Client: The site centres on a phenylalanine in a strand of the target, a DUF4286 domain-containing protein from Capnocytophaga. The binder is a nanobody.

Target sequence: MYIYNLTSVVSIEVQKQWLDWLKNEYALSIKNKGQIDEIRVFKILNLEKEHTYAIHHQTSSPQNLMSFIQEDIPKIQAECFRKFSDKVLMFGTELKEIEL

Starting nanobody: DVQLVESGGGLVQPGGSLRLSCAASGFTSRRYVQGWFRQAPGKEREFIGAIPVLIGTTYYADSEQGRFTISRDNSKNTLYLQMNSLRPEDTAVYYCAKLRFWFSPRDAEDYVDYWGQGTLVTVSS

Predicted structure:
């Protein structure tokens, strides 16, 4: 299993609009392309910023992971910047599951 | 107005060390990533590493061999690059950068909003 993780630092002034965007537009748009199987959103605890989130984009296919990064991430950045400007920072990490 | 000012460059012998500094000012938000890049003569600018300002996790280029360490002093809003075991091929102009977003080493330059003027490091035997 592979995950592309986007850590998102969200200012309080846009937090509601950002969460609404995730719920109503973002997750559905990504899943409808069929490259990402599941999306989960977590609030990061015990940080200085209460508005920091992790967005996990899960796929079983390394090819789908690469396509997501190359094709969708630039569009996600552009849409996020258009809606929220410098009030949302996103940065990403590629993850592979290690079976225990 | 946004400023990034690099310092600490100079001439050093192979095997030596330098610490570069980047003083940042004029930003209205701390929601960004800082990074180091370098450009050797006749080559494309290459990514060295990055650190989100509010989160202390550092990311390094795949080609990084553990000789360089990135850190920040949040009270001084200053980014550092500690370079050890320097080699002649490390000769380059070193740039501090502010990135609005970061996804991977190979596309990091695409998200740079501001560049510093650069500081020259020369490693010469």
């Amino acid at each position: 299993m592979y995950i592309y993780n986007l850590t998102s630092v969200v200012s309080i002034e846009v937090q509601k609009q950002w969460l609404d965007w995730l719920k109503n537009e973002y997750a559905l748009s990504i899943k409808n392309k069929g490259q990402i199987d599941e999306i989960r959103v977590f609030k990061i605890l015990n940080l200085e910023k209460e508005h920091t989130y992790a967005i996990h984009h899960q796929t079983s296919s390394p090819q789908n992971l690469m396509s997501f990064i190359q094709e969708d991430i630039p569009k996600i950045q552009a849409e996020c910047f258009r809606k929220f400007s410098d009030k949302v920072l996103m940065f990403g990490t590629e993850l592979k599951e290690i079976e225990l | 107005d946004v400023q990034l000012v690099e310092s600490g460059g100079g001439l050093v012998q192979p095997g030596g060390s330098l610490r570069l500094s980047c003083a940042a000012s004029g930003f209205t938000s701390r929601r960004y990533v800082q990074g180091w890049f370098r450009q050797a003569p006749g080559k494309e600018r290459e990514f060295i590493g990055a650190i989100p300002v509010l989160i202390g996790t550092t990311y390094y280029a795949d080609s990084e061999q553990g000789r360089f360490t990135i850190s920040r002093d949040n009270s001084k809003n200053t980014l550092y690059l500690q370079m050890n075991s320097l080699r002649p091929e490390d000769t380059a102009v070193y740039y501090c950068a502010k990135l609005r977003f970061w996804f991977s080493p190979r596309d990091a330059e695409d998200y740079v909003d501001y560049w510093g003027q650069g500081t020259l490091v020369t490693v010469s035997s």

How do they meet?

Consultant: That residue is the target's Phe91, surrounded by the binder's Pro52, Ile55 and Tyr59 from CDR2 and Trp102 from CDR3. Numbering runs sequentially along each chain, without an antibody scheme. All structures and binding effects here are computed, not measured in a laboratory. Each round is compared with the template, meaning the best design so far.

Client: Which better describes Phe101Met: a stronger binder than the starting template, or a weaker one?

Consultant: Neither; it is predicted to bind about equally, so the template stands. In CDR3, either side chain rests against the target's Gln77 and Met90. Flexible, hydrophobic methionine seems a fair substitute for the ring.

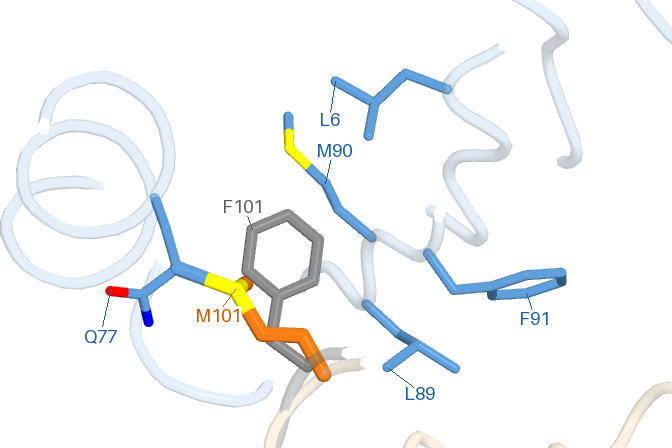
Phe101Met, with the old side chain gray, the new one orange, and target residues including Gln77 and Met90 blue. Throughout, dashed lines are the polar contacts of just the one model drawn; some don't hold up in repeat predictions, and the text doesn't count them.

Client: Does Phe103Ser improve, impair or maintain binding?

Consultant: It is predicted to improve it, and becomes the template. This CDR3 phenylalanine lies against the target's Leu6, Ile73 and Gln77, while its backbone hydrogen-bonds to target Tyr4. Serine gives up the packing but still bonds to Tyr4, and the binder's Phe101 now reaches Ile73. Removing bulk may let the loop settle better.

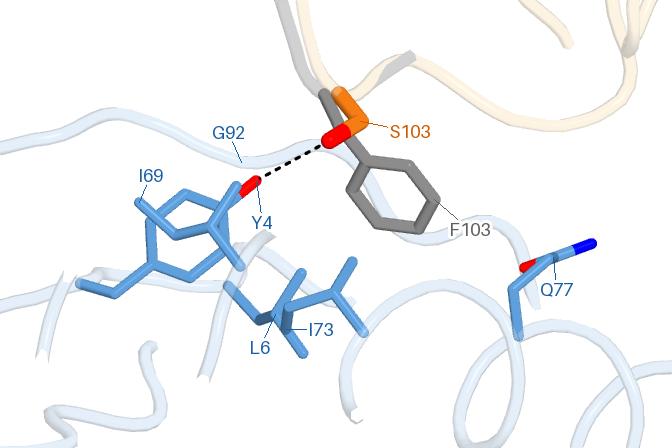
Phe103Ser beside target Tyr4, Leu6, Ile73 and Gln77.

Client: What is the expected affinity change for Ile55Val?

Consultant: None to speak of, so isoleucine stays. Valine is a carbon smaller yet still meets the target's Phe91, suggesting that the extra carbon adds little in CDR2.

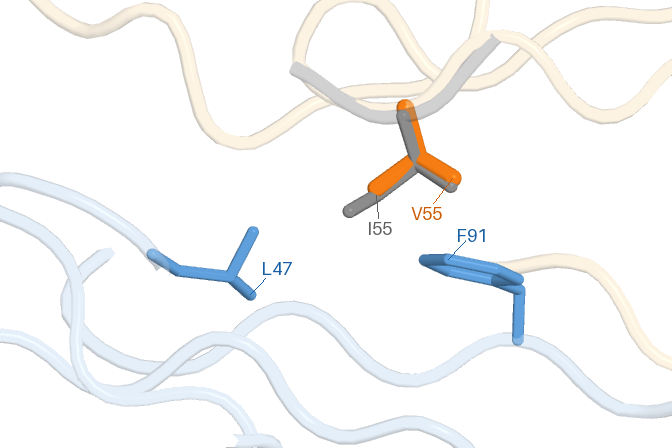
Ile55Val with target Leu47 and Phe91.

Client: True or false: compared with the template, Arg31Gln + Tyr32Phe changes binding very little.

Consultant: False; predicted binding deteriorates sharply. In CDR1, Arg31 lies along the target's Val9, Ser11 and Lys87, forms a salt bridge with Glu50, and hydrogen-bonds to the backbone of Asp86 and Lys87. The binder's Tyr32 only grazes target Leu89. The variant cannot be placed reliably, so its contacts are unknown. Losing arginine is the likelier cause, though this round does not separate the replacements.

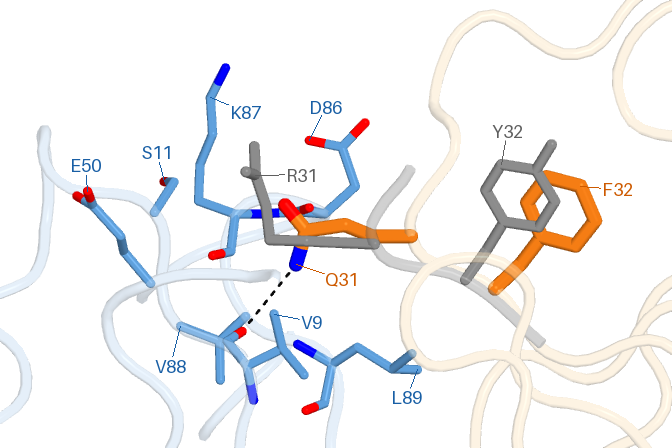
Arg31Gln + Tyr32Phe near target Glu50, Asp86, Lys87 and Leu89.

Client: Which direction does affinity move with Ile55Ser?

Consultant: Nowhere; the prediction stays about level, and the template is unchanged. Even small, polar serine keeps contact with the target's Phe91, so a large hydrophobic side chain appears unnecessary here.

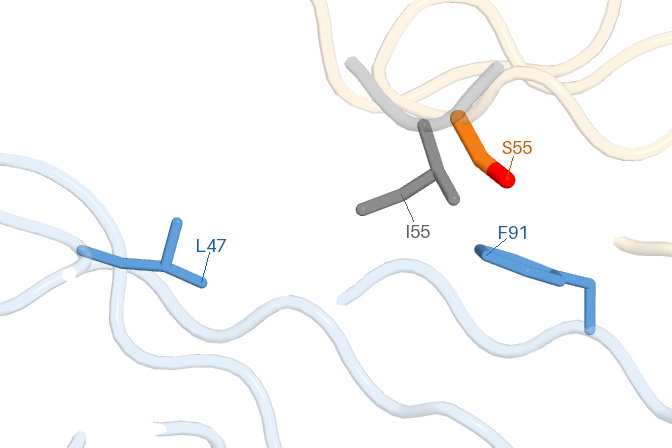
Ile55Ser with target Leu47 and Phe91.

Client: Is Leu54Lys + Phe101Gln a stronger binder than the template, or a weaker one?

Consultant: A far weaker one, by prediction. In the template, Leu54 of CDR2 touches the target's Glu50, while Phe101 nestles among target Leu6, Ile73, Gln77 and Met90. No dependable arrangement emerges for the variant. Polar glutamine plausibly suits that largely hydrophobic patch less than phenylalanine or methionine does, but this pair alone cannot assign blame.

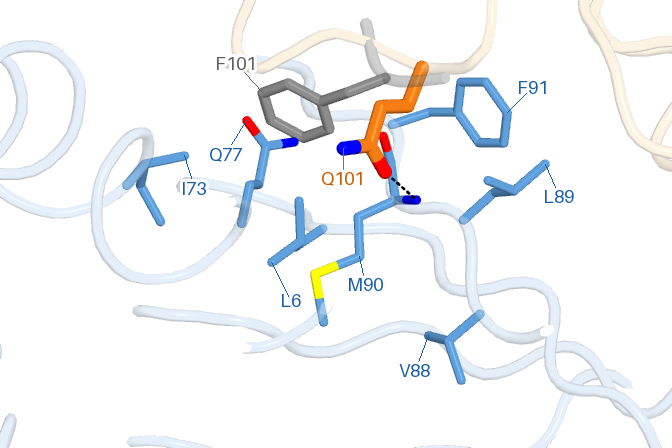
Phe101Gln amid target Leu6, Ile73, Gln77 and Met90.

Client: Would you estimate that Arg31Ile improves, impairs or maintains binding?

Consultant: It is expected to impair it severely. The binder's position becomes uncertain, leaving no new contacts to read. Isoleucine can supply hydrocarbon, but it has neither a charge for the target's Glu50 nor side-chain donors for the backbone of Asp86 and Lys87, which probably explains the loss.

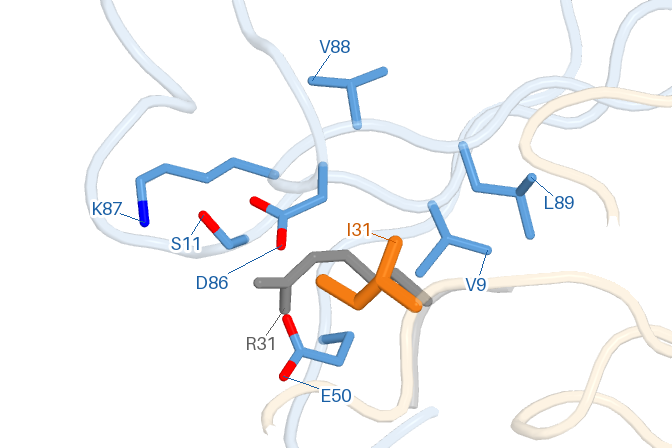
Arg31Ile near target Val9, Glu50, Asp86 and Lys87.

Client: What affinity change is expected for Tyr59His?

Consultant: Hardly any, and tyrosine is retained. Tyrosine leans on the target's Phe91, whereas histidine merely brushes Gly92 and Thr93. This particular CDR2 contact with Phe91 looks dispensable.

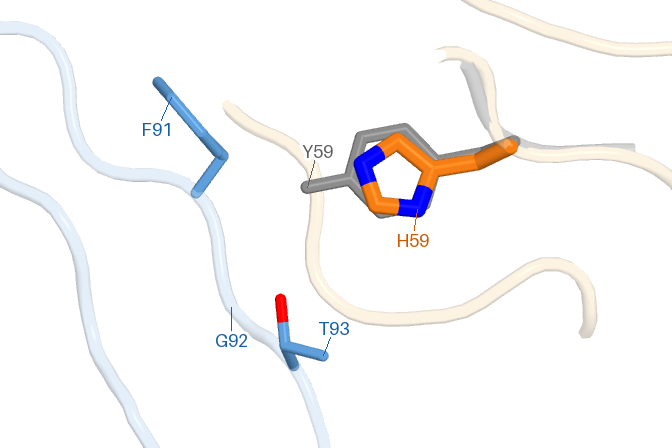
Tyr59His beside target Phe91, Gly92 and Thr93.

Client: True or false: Ser29Arg + Arg100Lys makes little difference to binding.

Consultant: False; modelled binding deteriorates greatly. Ser29 in CDR1 scarcely reaches the target's Asp86. Arginine there forms a salt bridge with Asp86, but also presses close to the target's positively charged Lys87. In CDR3, Arg100 rests on target Phe81, while lysine leaves that ring and only skims Gln77 and Leu89. Charge repulsion, lost packing or both could be responsible.

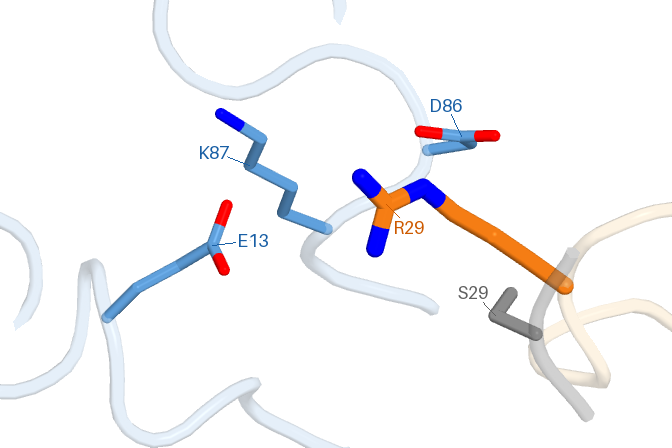
Ser29Arg with target Glu13, Asp86 and Lys87.

Client: Which way does affinity move with Leu54Lys alone?

Consultant: Computed affinity stays put, so leucine remains. Lysine turns simple contact with the target's Glu50 into a salt bridge, and the binder's Arg31 also comes to lie against Glu50. The cost of taking water away from the charges may cancel the attraction. This result points to Phe101Gln as the damaging part of the earlier pair.

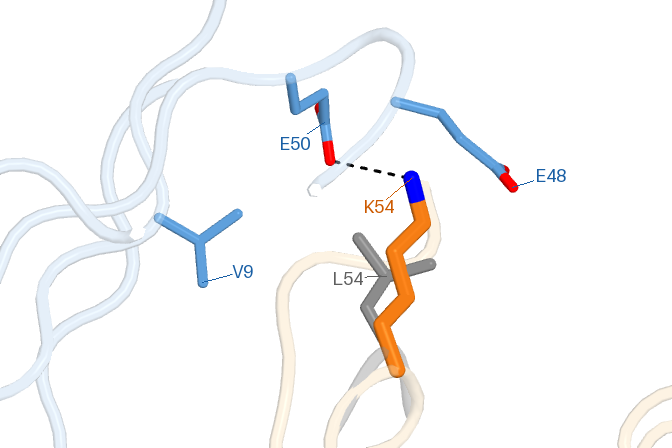
Leu54Lys with target Val9, Glu48 and Glu50.

Client: Does Tyr111Leu make a stronger binder or a weaker one?

Consultant: A much weaker one in the predictions. Tyr111 in CDR3 sits against Gln77 on a target helix, and leucine finds no lasting contact. The binder's Tyr59 picks up target Thr93, evidently without compensating. Tyrosine's reach and flat face may be what matter.

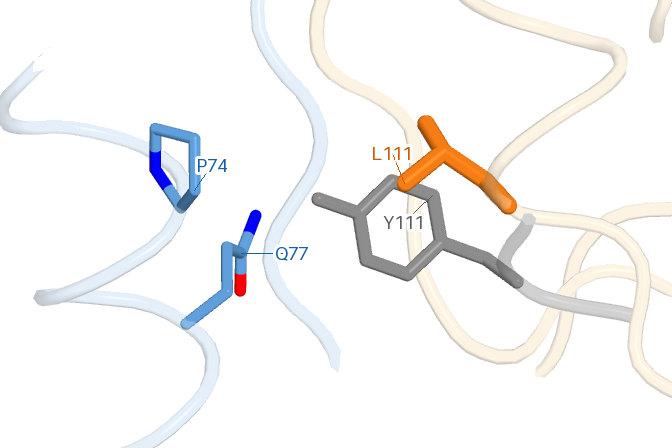
Tyr111Leu near target Pro74 and Gln77.

Client: Is Arg31Trp likely to improve, impair or maintain binding?

Consultant: A heavy impairment is predicted. Arginine's network with the target's Glu50, Asp86 and Lys87 gives way to a complex too uncertain to interpret. Tryptophan is large but rigid and uncharged, so size alone apparently cannot replace arginine.

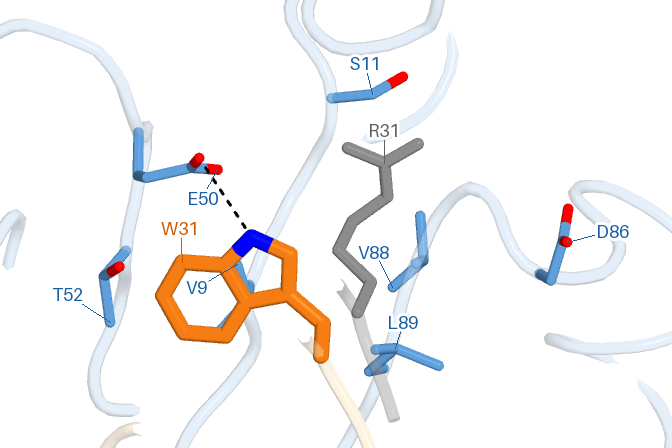
Arg31Trp among target Val9, Ser11, Glu50 and Asp86.

Client: What is the expected affinity change for Trp102Phe?

Consultant: An increase, and this becomes the template, with Ser103 carried along. Both CDR3 residues lie against the target's Phe91 and make backbone-to-backbone hydrogen bonds with Met90 and Gly92, as neighbouring strands do. The smaller ring may fit more comfortably, but the unchanged contacts do not explain the gain.

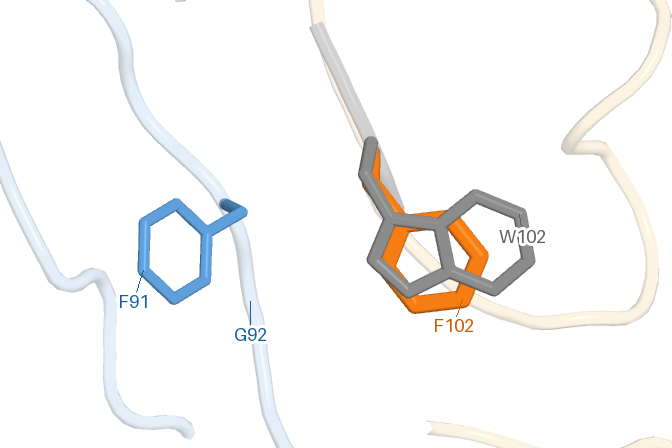
Trp102Phe beside target Phe91 and Gly92.

Client: True or false: against this template, Ile55Trp + Tyr111Asn changes binding very little.

Consultant: False; predicted binding declines, and the pair is dropped. Tryptophan keeps isoleucine's contact with the target's Phe91 and adds Val9, while asparagine loses tyrosine's hold on target Gln77. That loss echoes Tyr111Leu and may be the cause, although tryptophan's own effect is unknown.

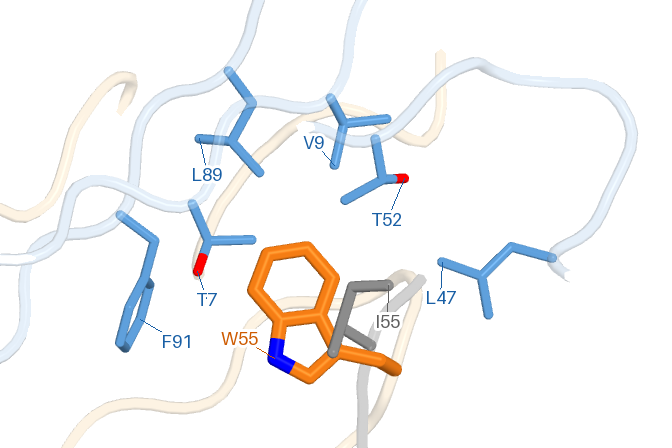
Ile55Trp with target Thr7, Val9, Leu89 and Phe91.

Client: In which direction does Ile55Leu + Ser103Gly move affinity?

Consultant: Upward, as computed, and both replacements enter the template. Leu55 trades the target's Phe91 for Val9. Gly103 keeps the backbone hydrogen bond to target Tyr4, which needs no side chain, while the binder's Phe101 loses touch with target Leu6. Leucine's shape or glycine's flexibility might help, but neither is tested alone.

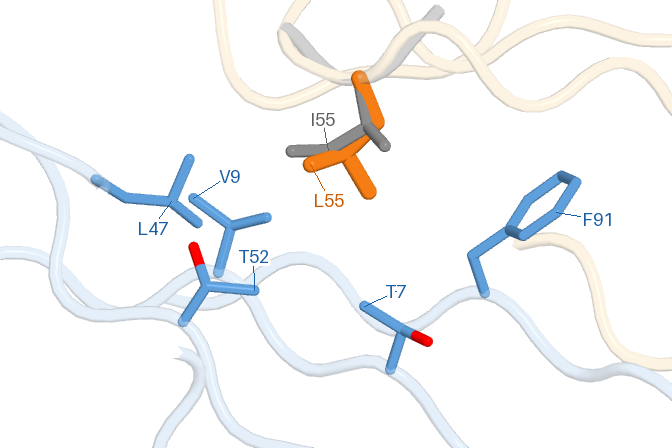
Ile55Leu with target Thr7, Val9, Leu47 and Phe91.

Client: Which describes Pro52Trp: stronger than the template, or weaker?

Consultant: Far weaker, according to the prediction. Proline in CDR2 touches the target's Phe91, and tryptophan spreads over Thr7, Val9 and Leu89 as well. The binder's Arg31 gains target Leu89, and its Phe101 regains Leu6. However, its Tyr59 leaves target Thr93, and its Phe102 loses the backbone bond to Met90. The bulky ring may pry the strand pairing apart, or the loop may need proline's rigidity.

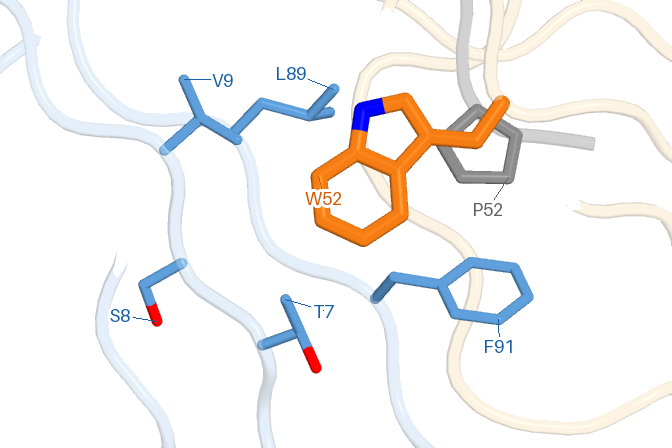
Pro52Trp against target Thr7, Val9, Leu89 and Phe91.

Client: What change in affinity is expected from Tyr111Asp?

Consultant: A large decrease, so tyrosine stays. Its contact with the target's Gln77 disappears, and aspartate has no stable partner on the target. Hydrophobic, polar and charged replacements all lose this contact, which suggests that the ring's shape and reach count.

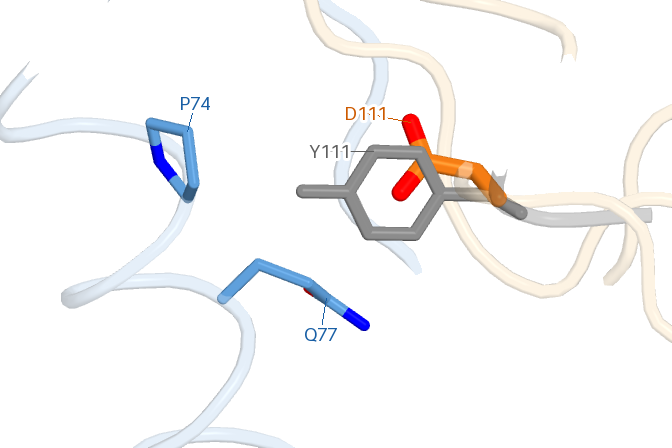
Tyr111Asp near target Pro74 and Gln77.

Client: Which design ranks best overall?

Consultant: The one carrying Ile55Leu + Trp102Phe + Phe103Gly relative to the start. It is predicted to bind far better than the starting nanobody, and its interface is modelled with confidence.

Its sequence: DVQLVESGGGLVQPGGSLRLSCAASGFTSRRYVQGWFRQAPGKEREFIGAIPVLLGTTYYADSEQGRFTISRDNSKNTLYLQMNSLRPEDTAVYYCAKLRFFGSPRDAEDYVDYWGQGTLVTVSS

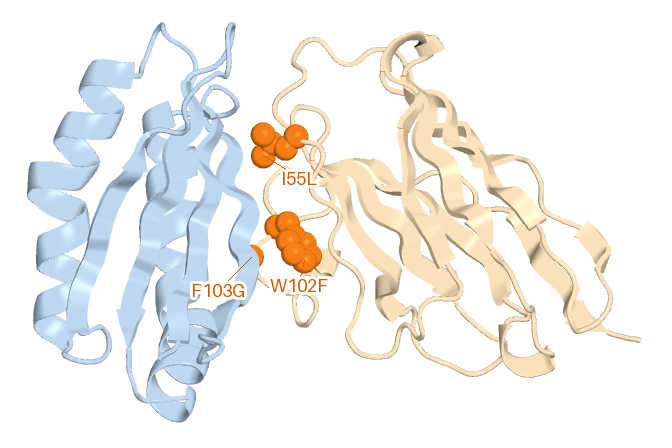
The whole final complex, with the target pale blue, the binder pale orange, and side chains that differ from the start as orange spheres.

Client: What does this target want from a binder?

Consultant: The predictions favor arginine at binder position 31, long enough to lie along the target's Val9 and Ser11 and hydrogen-bond to the backbone of Asp86 and Lys87. In CDR3, they favor a hydrophobic residue at 101 against target Met90, and phenylalanine over tryptophan at 102, where the backbone pairs with the strand bearing Phe91. Position 103 does best small, as serine or glycine, with its bond to target Tyr4 intact, and 111 as tyrosine against target Gln77. Keeping Arg100 on target Phe81 is prudent, though its effect is not isolated. The binder's Arg106 also meets target Met66 and forms a salt bridge with Glu94 in the best design, but no round tests it.

In CDR2, the predictions favor compact proline at 52 and tolerate the single replacements tried at 54, 55 and 59. They argue against replacing Arg31, shortening Tyr111, putting bulky rings at 52 or 103 and, probably, making 101 polar. Extra packing or a new salt bridge is not enough reason to disturb those positions.